# A nanobody at a strand surface of elongation factor Tu

A protein surface built mainly from β-strands poses a mixed chemical problem. Backbone groups, charged side chains and nonpolar patches lie close together, and a partner must pay for any water it displaces from the polar ones. Here the surface belongs to bacterial elongation factor Tu, and the binder is a nanobody. Every structure and binding effect described is a computer prediction, not a measurement.

Target sequence: MLRGTKREEVERGQVLAKPGSITPHTHFTGEVYVLSKEEGGRHTPFFNNYRPQFYFRTTDVTGAIELPKDKEMVMPGDNVTITVKLIAPIAMEEGLRFAIREGGRTVGAGVVSKIIE

Starting nanobody: QVQLQESGGGLVMTGGSLRLSCAVSGRTSTLRTYAWFRQAPGKEREFVSGMETLIDKTYSADSVKDRFTISRDKTKNTVYLQMNSLKPEDTAVYYCAAAKKVLSKKIKEPSRFDYWGQGTQVTVSS

Backbone model:
């Protein structure tokens, strides 16, 4: 696969990425730590289809969380792997760190573990 | 798949300083928590200091919190323990440990750690 340029990405909307390059995506899995109440996080659990803000670098983007099929809820203080569908694409690669936020307040921290789309 | 190797131990006089190093190799991108534990002869392994990588938090046992500082050089994949104002009570084998999860307050529990180093001896003499 050839290394794509930014112009090729713009012209075609999507370019096949080389390993280690950053390209825009909306669908990924993340390994997340959900802050406890004492750490300034949520006071209550969240469930499938929770739609917080995902903070990447300097940008907040809303995304829907899909929990693993056998997990009904996530408690404050949990480590969890989630699947996320963002409403808008964000340049990312595996290992990119992000925050999960509600109204500007950080409620979780994570890292992109697998890019799906 | 993850290996931890401590160095920097030795003999030091009361009031002296040492810096321990923990070289971390292998699949380091999966690690979330690092800690130092110590074990004196005839005693259980006890928590010394620890840090998270996903959240900006460090933890120290009360007995060392004003004297020991944990830090990390991400570029070198190395975790440090700066030990100042050493006392004979600090004599122990010091172990580096790592976990694949954020532990938060559970960082003090040895059973929560996935990887351990071999240990380095620190002896503080009068």
């Amino acid at each position: 696969m050839l290394r794509g340029t930014k112009r090729e990405e713009v012209e075609r909307g999507q370019v096949l990425a080389k390993p280690g390059s950053i390209t825009p995506h909306t669908h990924f899995t993340g390994e997340v730590y959900v802050l406890s109440k004492e750490e300034g996080g949520r006071h209550t659990p969240f469930f499938n289809n929770y739609r917080p803000q995902f903070y990447f670098r300097t940008t907040d983007v809303t995304g829907a969380i899909e929990l693993p099929k056998d997990k009904e809820m996530v408690m404050p203080g949990d480590n969890v792997t989630i699947t996320v569908k963002l409403i808008a694409p964000i340049a990312m690669e595996e290992g990119l760190r992000f925050a999960i936020r509600e109204g500007g307040r950080t409620v979780g921290a994570g890292v992109v573990s697998k890019i799906i789309e | 798949q993850v290996q931890l190797q401590e160095s920097g131990g030795g003999l030091v006089m009361t009031g002296g300083s040492l810096r321990l190093s923990c070289a971390v190799s292998g699949r380091t991108s999966t690690l979330r928590t690092y800690a130092w534990f110590r074990q004196a002869p005839g005693k259980e392994r006890e928590f010394v200091s620890g840090m998270e990588t996903l959240i900006d938090k460090t933890y120290s046992a009360d007995s060392v919190k004003d004297r020991f500082t944990i830090s990390r050089d991400k570029t070198k994949n190395t975790v440090y323990l700066q030990m100042n104002s050493l006392k004979p009570e600090d004599t122990a084998v010091y172990y580096c440990a790592a976990a694949k999860k954020v532990l938060s307050k559970k960082i003090k529990e040895p059973s929560r750690f996935d990887y351990w180093g071999q240990g380095t001896q620190v002896t503080v003499s009068s």

Numbering runs sequentially along each chain, not by an antibody scheme. Swaps are always in the binder, and target residues are marked as such. Each step modifies the parent, the best design so far.

Step 1. The swaps are T53V and I55T in CDR2, with V102I and R112Q in CDR3. T53 makes a backbone hydrogen bond to target R97, and I55 rests on target Y33. V102 meets the same ring and makes a backbone hydrogen bond to target N79, while R112 has no lasting contact. The prediction is a large regression from the parent, and no reliable pose emerges. Altering both neighbors of the tyrosine may be costly, but no single swap can be blamed.

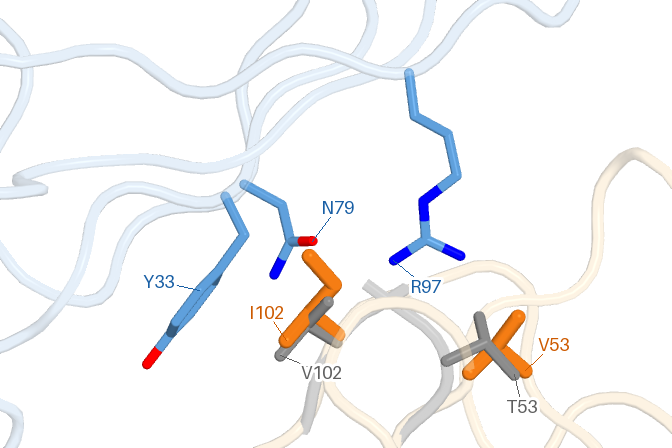
V102I and T53V on the parent's pose near target Y33, N79 and R97, with old side chains gray, new ones orange and target residues blue. Dashes in these pictures mark polar contacts in a single prediction; the description keeps to bonds found in a majority of the models.

Step 2. T53S, I55Y, K101R and V102I alter the same contacts with target R97, Y33 and N79, along with K101, which lies against target N79. Modelled binding falls far below the parent's, and the binder cannot be placed with confidence. Larger side chains at 55 and 102 may crowd the target's ring.

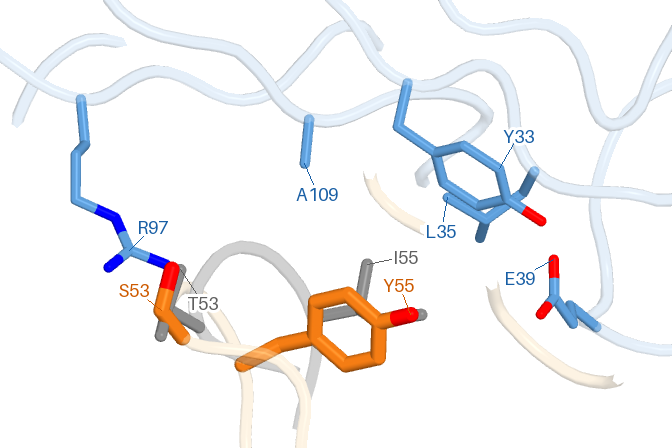
I55Y and T53S on the parent's pose, with target Y33, L35, E39, R97 and A109.

Step 3. T53S shortens the residue bonded to target R97, and V102E replaces the valine beside target Y33 and N79. With this pair, the binder is expected to underperform the parent badly. Its pose is unresolved. A carboxylate could be expensive to desolvate against an aromatic ring, though the serine may also contribute.

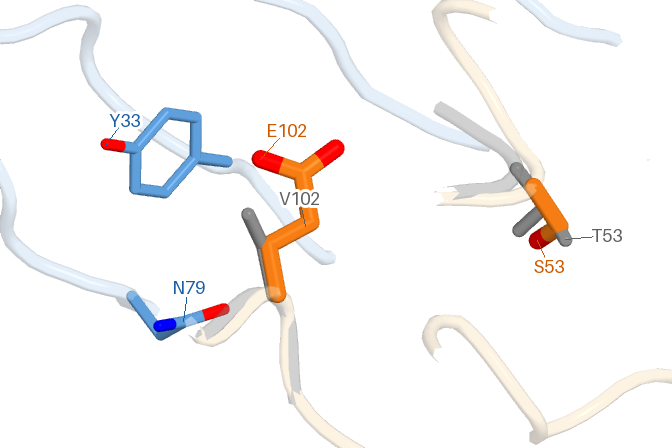
V102E and T53S on the parent's pose, with target Y33 and N79.

Step 4. Y59L changes a CDR2 residue that grazes target E39, and K101Q changes the lysine lying against target N79. This is a large predicted setback, with no dependable pose. The parent's modest contacts at these positions do not explain so great a loss.

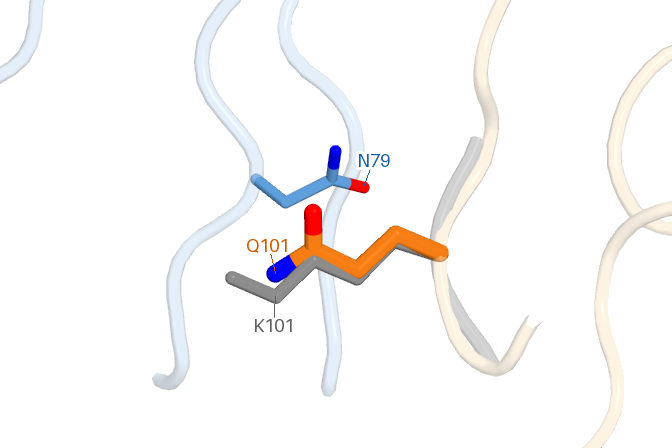
K101Q beside target N79.

Step 5. T53I removes a hydroxyl from the residue bonded to target R97, while V102T adds one beside target Y33 and N79. Per the model, binding moves upward, and the variant becomes the parent. Both positions keep their contacts, and binder D56 gains a salt bridge to target R97. Threonine preserves valine's branched shape, which probably keeps the packing intact, but the two swaps' contributions cannot be separated.

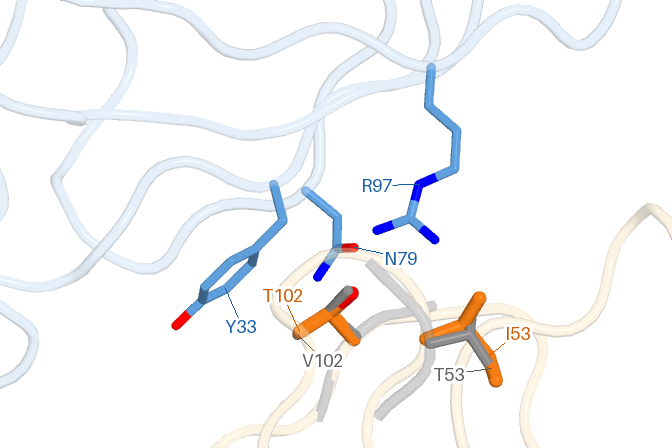
V102T and T53I, with target Y33, N79 and R97.

Step 6. K101R, T102I, S104V and K105N all fall in CDR3. K101 and T102 meet target N79, T102 also touches target Y33, S104 hydrogen-bonds to target E39, and K105 brushes target E38. So altered, the binder should fall far short of the parent, according to the model. No credible pose remains. Valine cannot supply the serine's hydroxyl, which is one plausible cost among several.

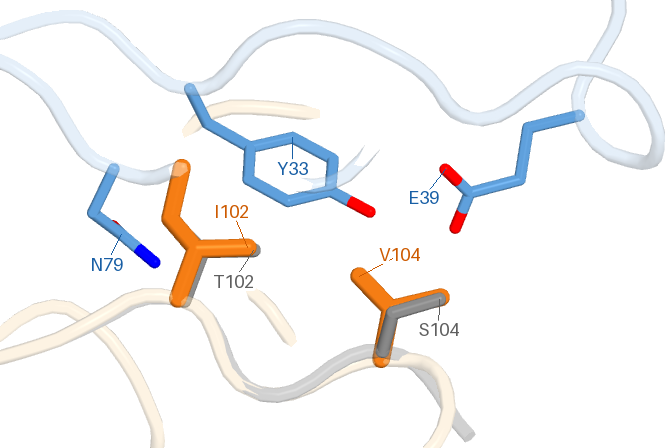
T102I and S104V on the parent's pose, with target Y33, E39 and N79.

Step 7. The swaps are I53V, I55T, D56E and T102I. I53 and D56 hold target R97 by a backbone bond and a salt bridge, I55 and T102 touch target Y33, and T102 bonds to target N79. The computed result is a severe regression, without a settled pose. Isoleucine at 102 recurs in such losses and may be too bulky, although it is never tested alone.

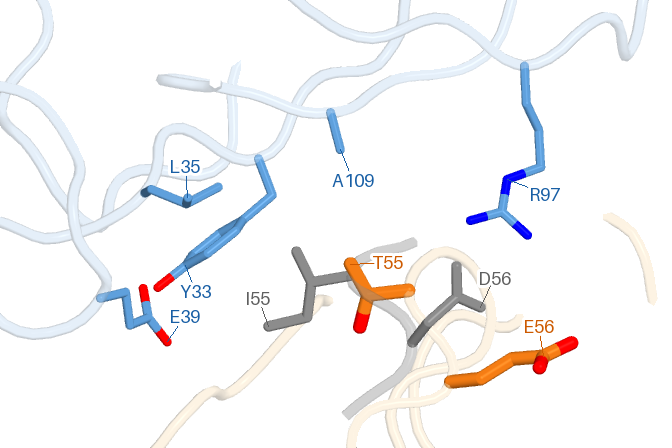
I55T and D56E on the parent's pose, with target Y33, L35, E39, R97 and A109.

Step 8. L54Y replaces a CDR2 leucine that sits on target A109 and G110 and makes a backbone bond to target R97. T102A trims the residue at target Y33 and N79. Predicted binding drops steeply, and the model finds no convincing placement. Alanine and glycine let a partner approach the target's backbone closely, so a tyrosine may not fit where leucine does.

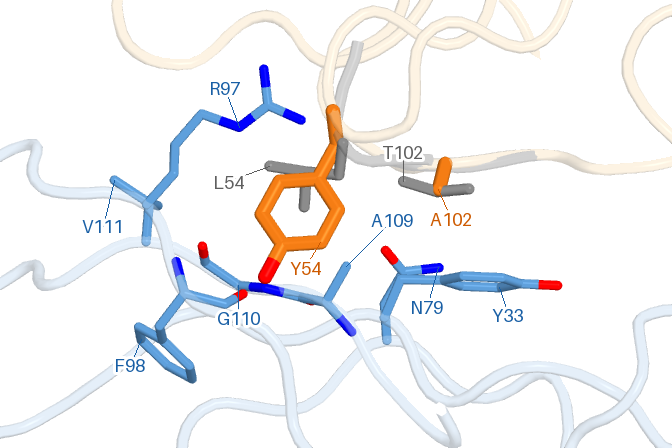
L54Y and T102A on the parent's pose, with target Y33, N79, R97, A109 and G110.

Step 9. E52G and I53T in CDR2 accompany K105G and E109S in CDR3. I53 makes its backbone bond to target R97, K105 skims target E38, and the glutamates have no regular partner. This combination is expected to bind less well than the parent. T53 keeps the backbone bond, and the other new residues make no stable contact. The contacts say little about the loss, though the glycines may loosen the loops.

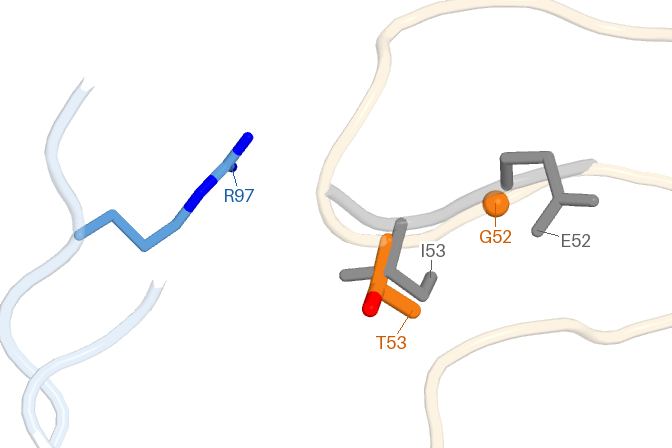
I53T and E52G near target R97.

Step 10. R32I replaces a CDR1 arginine salt-bridged to target E31, and I53T again changes the residue bonded to target R97. The prediction is an improvement, and both swaps pass into the parent. The pose shifts: I32 settles on target V111, T53 adds hydrogen bonding to target R97, and binder S29 and T30 reach target E94. Binder L54 trades its backbone bond to target R97 for packing against it, while the D56 salt bridge and K101's contact with target N79 disappear. Nonpolar packing and the new CDR1 contacts plausibly outweigh exposed ion pairs, which water weakens.

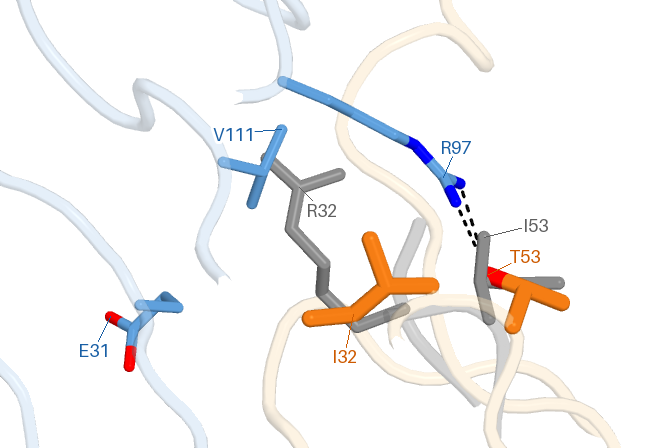
R32I and I53T, with the old binder laid onto the new pose beside target E31, R97 and V111.

Step 11. I55V shortens the side chain on target Y33, and S111K changes a CDR3 residue with no persistent contact. In the model, binding moves downward from the parent's. V55 still touches the ring, and K111 finds no partner. Binder K57 gains a hydrogen bond to target Y33, but T102 loses one to target N79, which may account for the decline.

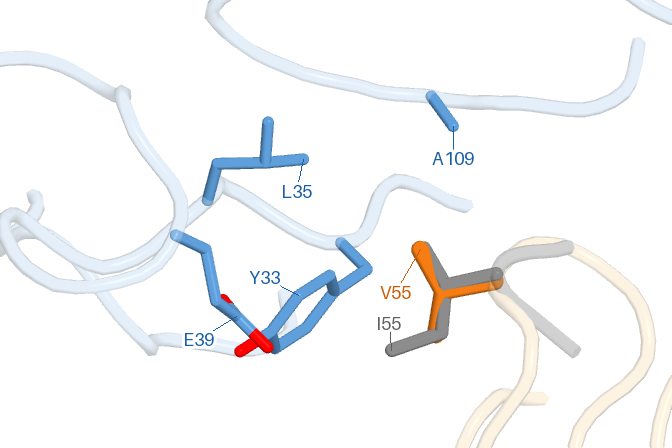
I55V, with target Y33, L35, E39 and A109.

Step 12. I55V and S111K return, joined by K57R and T102S. In the parent, I55 rests on target Y33, S111 is unengaged, and CDR2's K57 only grazes target E39. T102 packs against target Y33 and N79 and hydrogen-bonds to target N79 and the backbone of target V32. With this set, the binder is predicted to outbind the parent, and all four swaps are kept. R57 lies against target Y33, hydrogen-bonds to it and forms a salt bridge with target E39. S102 retains only the target N79 contacts, V55 stays on the ring, K111 remains free, and binder L54 reaches target V32. Comparison with step 11 credits K57R and T102S jointly, and arginine's flat, charged end seems well suited to a ring beside a carboxylate.

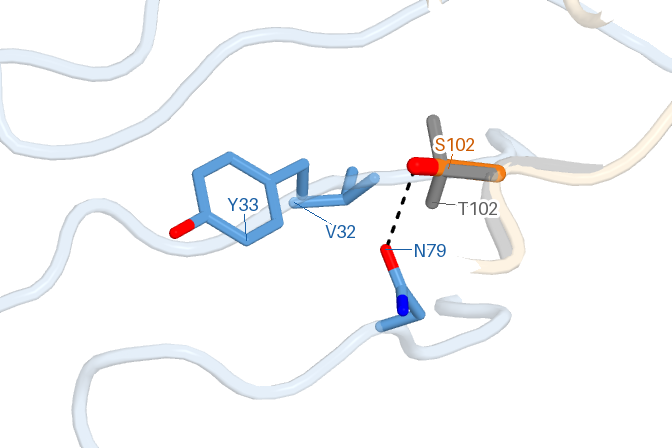
T102S, with target V32, Y33 and N79.

Step 13. S29F and L31N alter CDR1, where S29 hydrogen-bonds to the backbone of target E94 and L31 lightly touches target R97. The model predicts a large regression and offers no trustworthy pose. Phenylalanine adds bulk and removes a hydroxyl, while asparagine may disturb the loop's own packing.

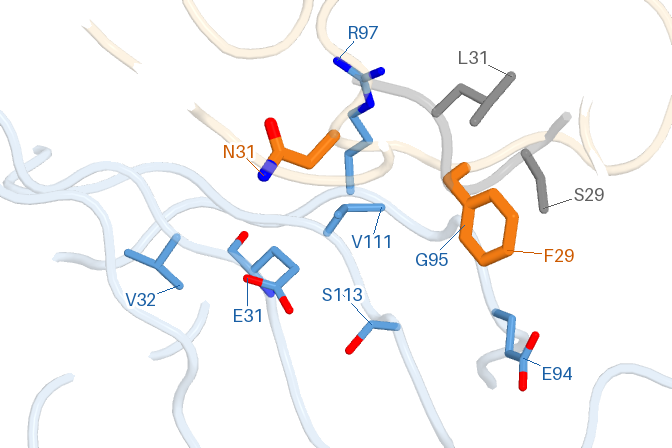
L31N and S29F on the parent's pose, with target E31, E94, G95, R97 and V111.

Step 14. R27T removes a CDR1 arginine salt-bridged to target E94, and I32Y replaces the isoleucine on target V111. Computed binding sinks far below the parent's, leaving the pose uncertain. Threonine cannot form that ion pair, and tyrosine may be too large for the valine patch.

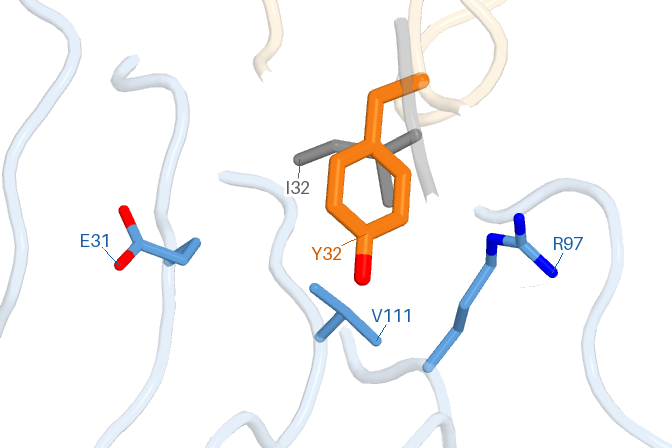
I32Y, with target E31, R97 and V111.

Step 15. V55I enlarges the residue on target Y33, and S102G removes the side chain bonded to target N79. The variant is expected to track the parent closely, and the parent stays. I55 keeps the ring contact, but G102 hardly reaches target N79. Binder R57 stops packing against target Y33, and K101 against target E31. These contacts may be dispensable, or the larger isoleucine may offset their loss.

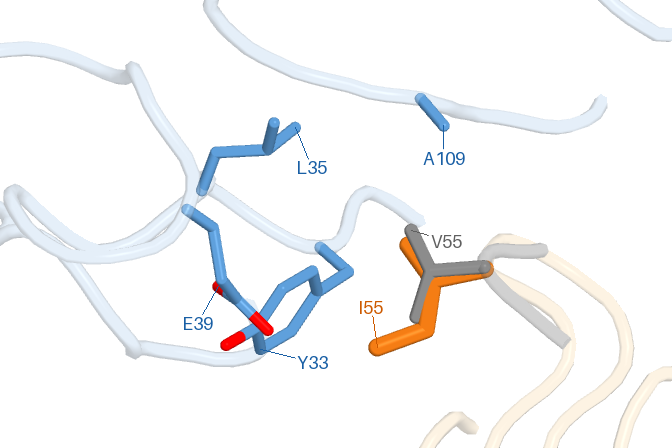
V55I, with target Y33, L35, E39 and A109.

Step 16. T53F replaces the threonine hydrogen-bonded to target R97, and R57L the arginine that engages target Y33 and E39. The predicted outcome is a major regression, with no well-defined pose. Neither new side chain can form hydrogen bonds or salt bridges, and phenylalanine may also crowd the target's arginine.

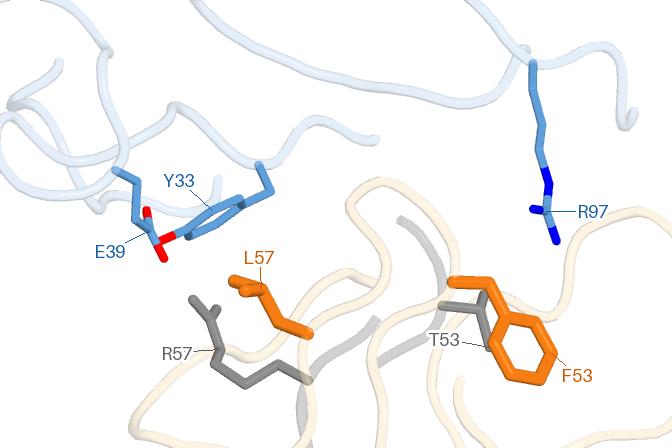
R57L and T53F, with target Y33, E39 and R97.

The best design is that of step 12, which differs from the start by R32I, I55V, K57R, V102S and S111K. It is predicted to bind far better than the starting nanobody, through a confidently modelled interface.

Final nanobody: QVQLQESGGGLVMTGGSLRLSCAVSGRTSTLITYAWFRQAPGKEREFVSGMETLVDRTYSADSVKDRFTISRDKTKNTVYLQMNSLKPEDTAVYYCAAAKKSLSKKIKEPKRFDYWGQGTQVTVSS

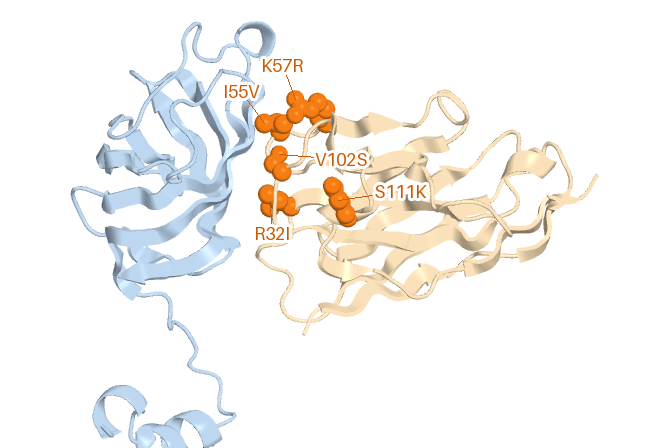
The final complex, with the target pale blue, the binder pale orange and side chains that differ from the start as orange spheres.

For this target, the predictions favor aliphatic side chains on the nonpolar patches: binder I32 on target V111, L54 over target V32, R97, A109 and G110, and valine or isoleucine at 55 on target Y33. Polar partners complete the interface. Binder R27, S29 and T30 gather at target E94, T53 bonds to target R97, and R57 joins target Y33 to E39. In CDR3, K101 lies against target E31, while serines at 102 and 104 bond to target N79, although glycine at 102 is tolerated alongside I55.

The predictions disfavor aromatic residues at binder positions 29, 32, 53, 54 and 55, isoleucine or glutamate at 102, and loss of the arginines at 27 and 57. Each warning comes from swaps made in combination, so it applies more firmly to the group than to any one residue.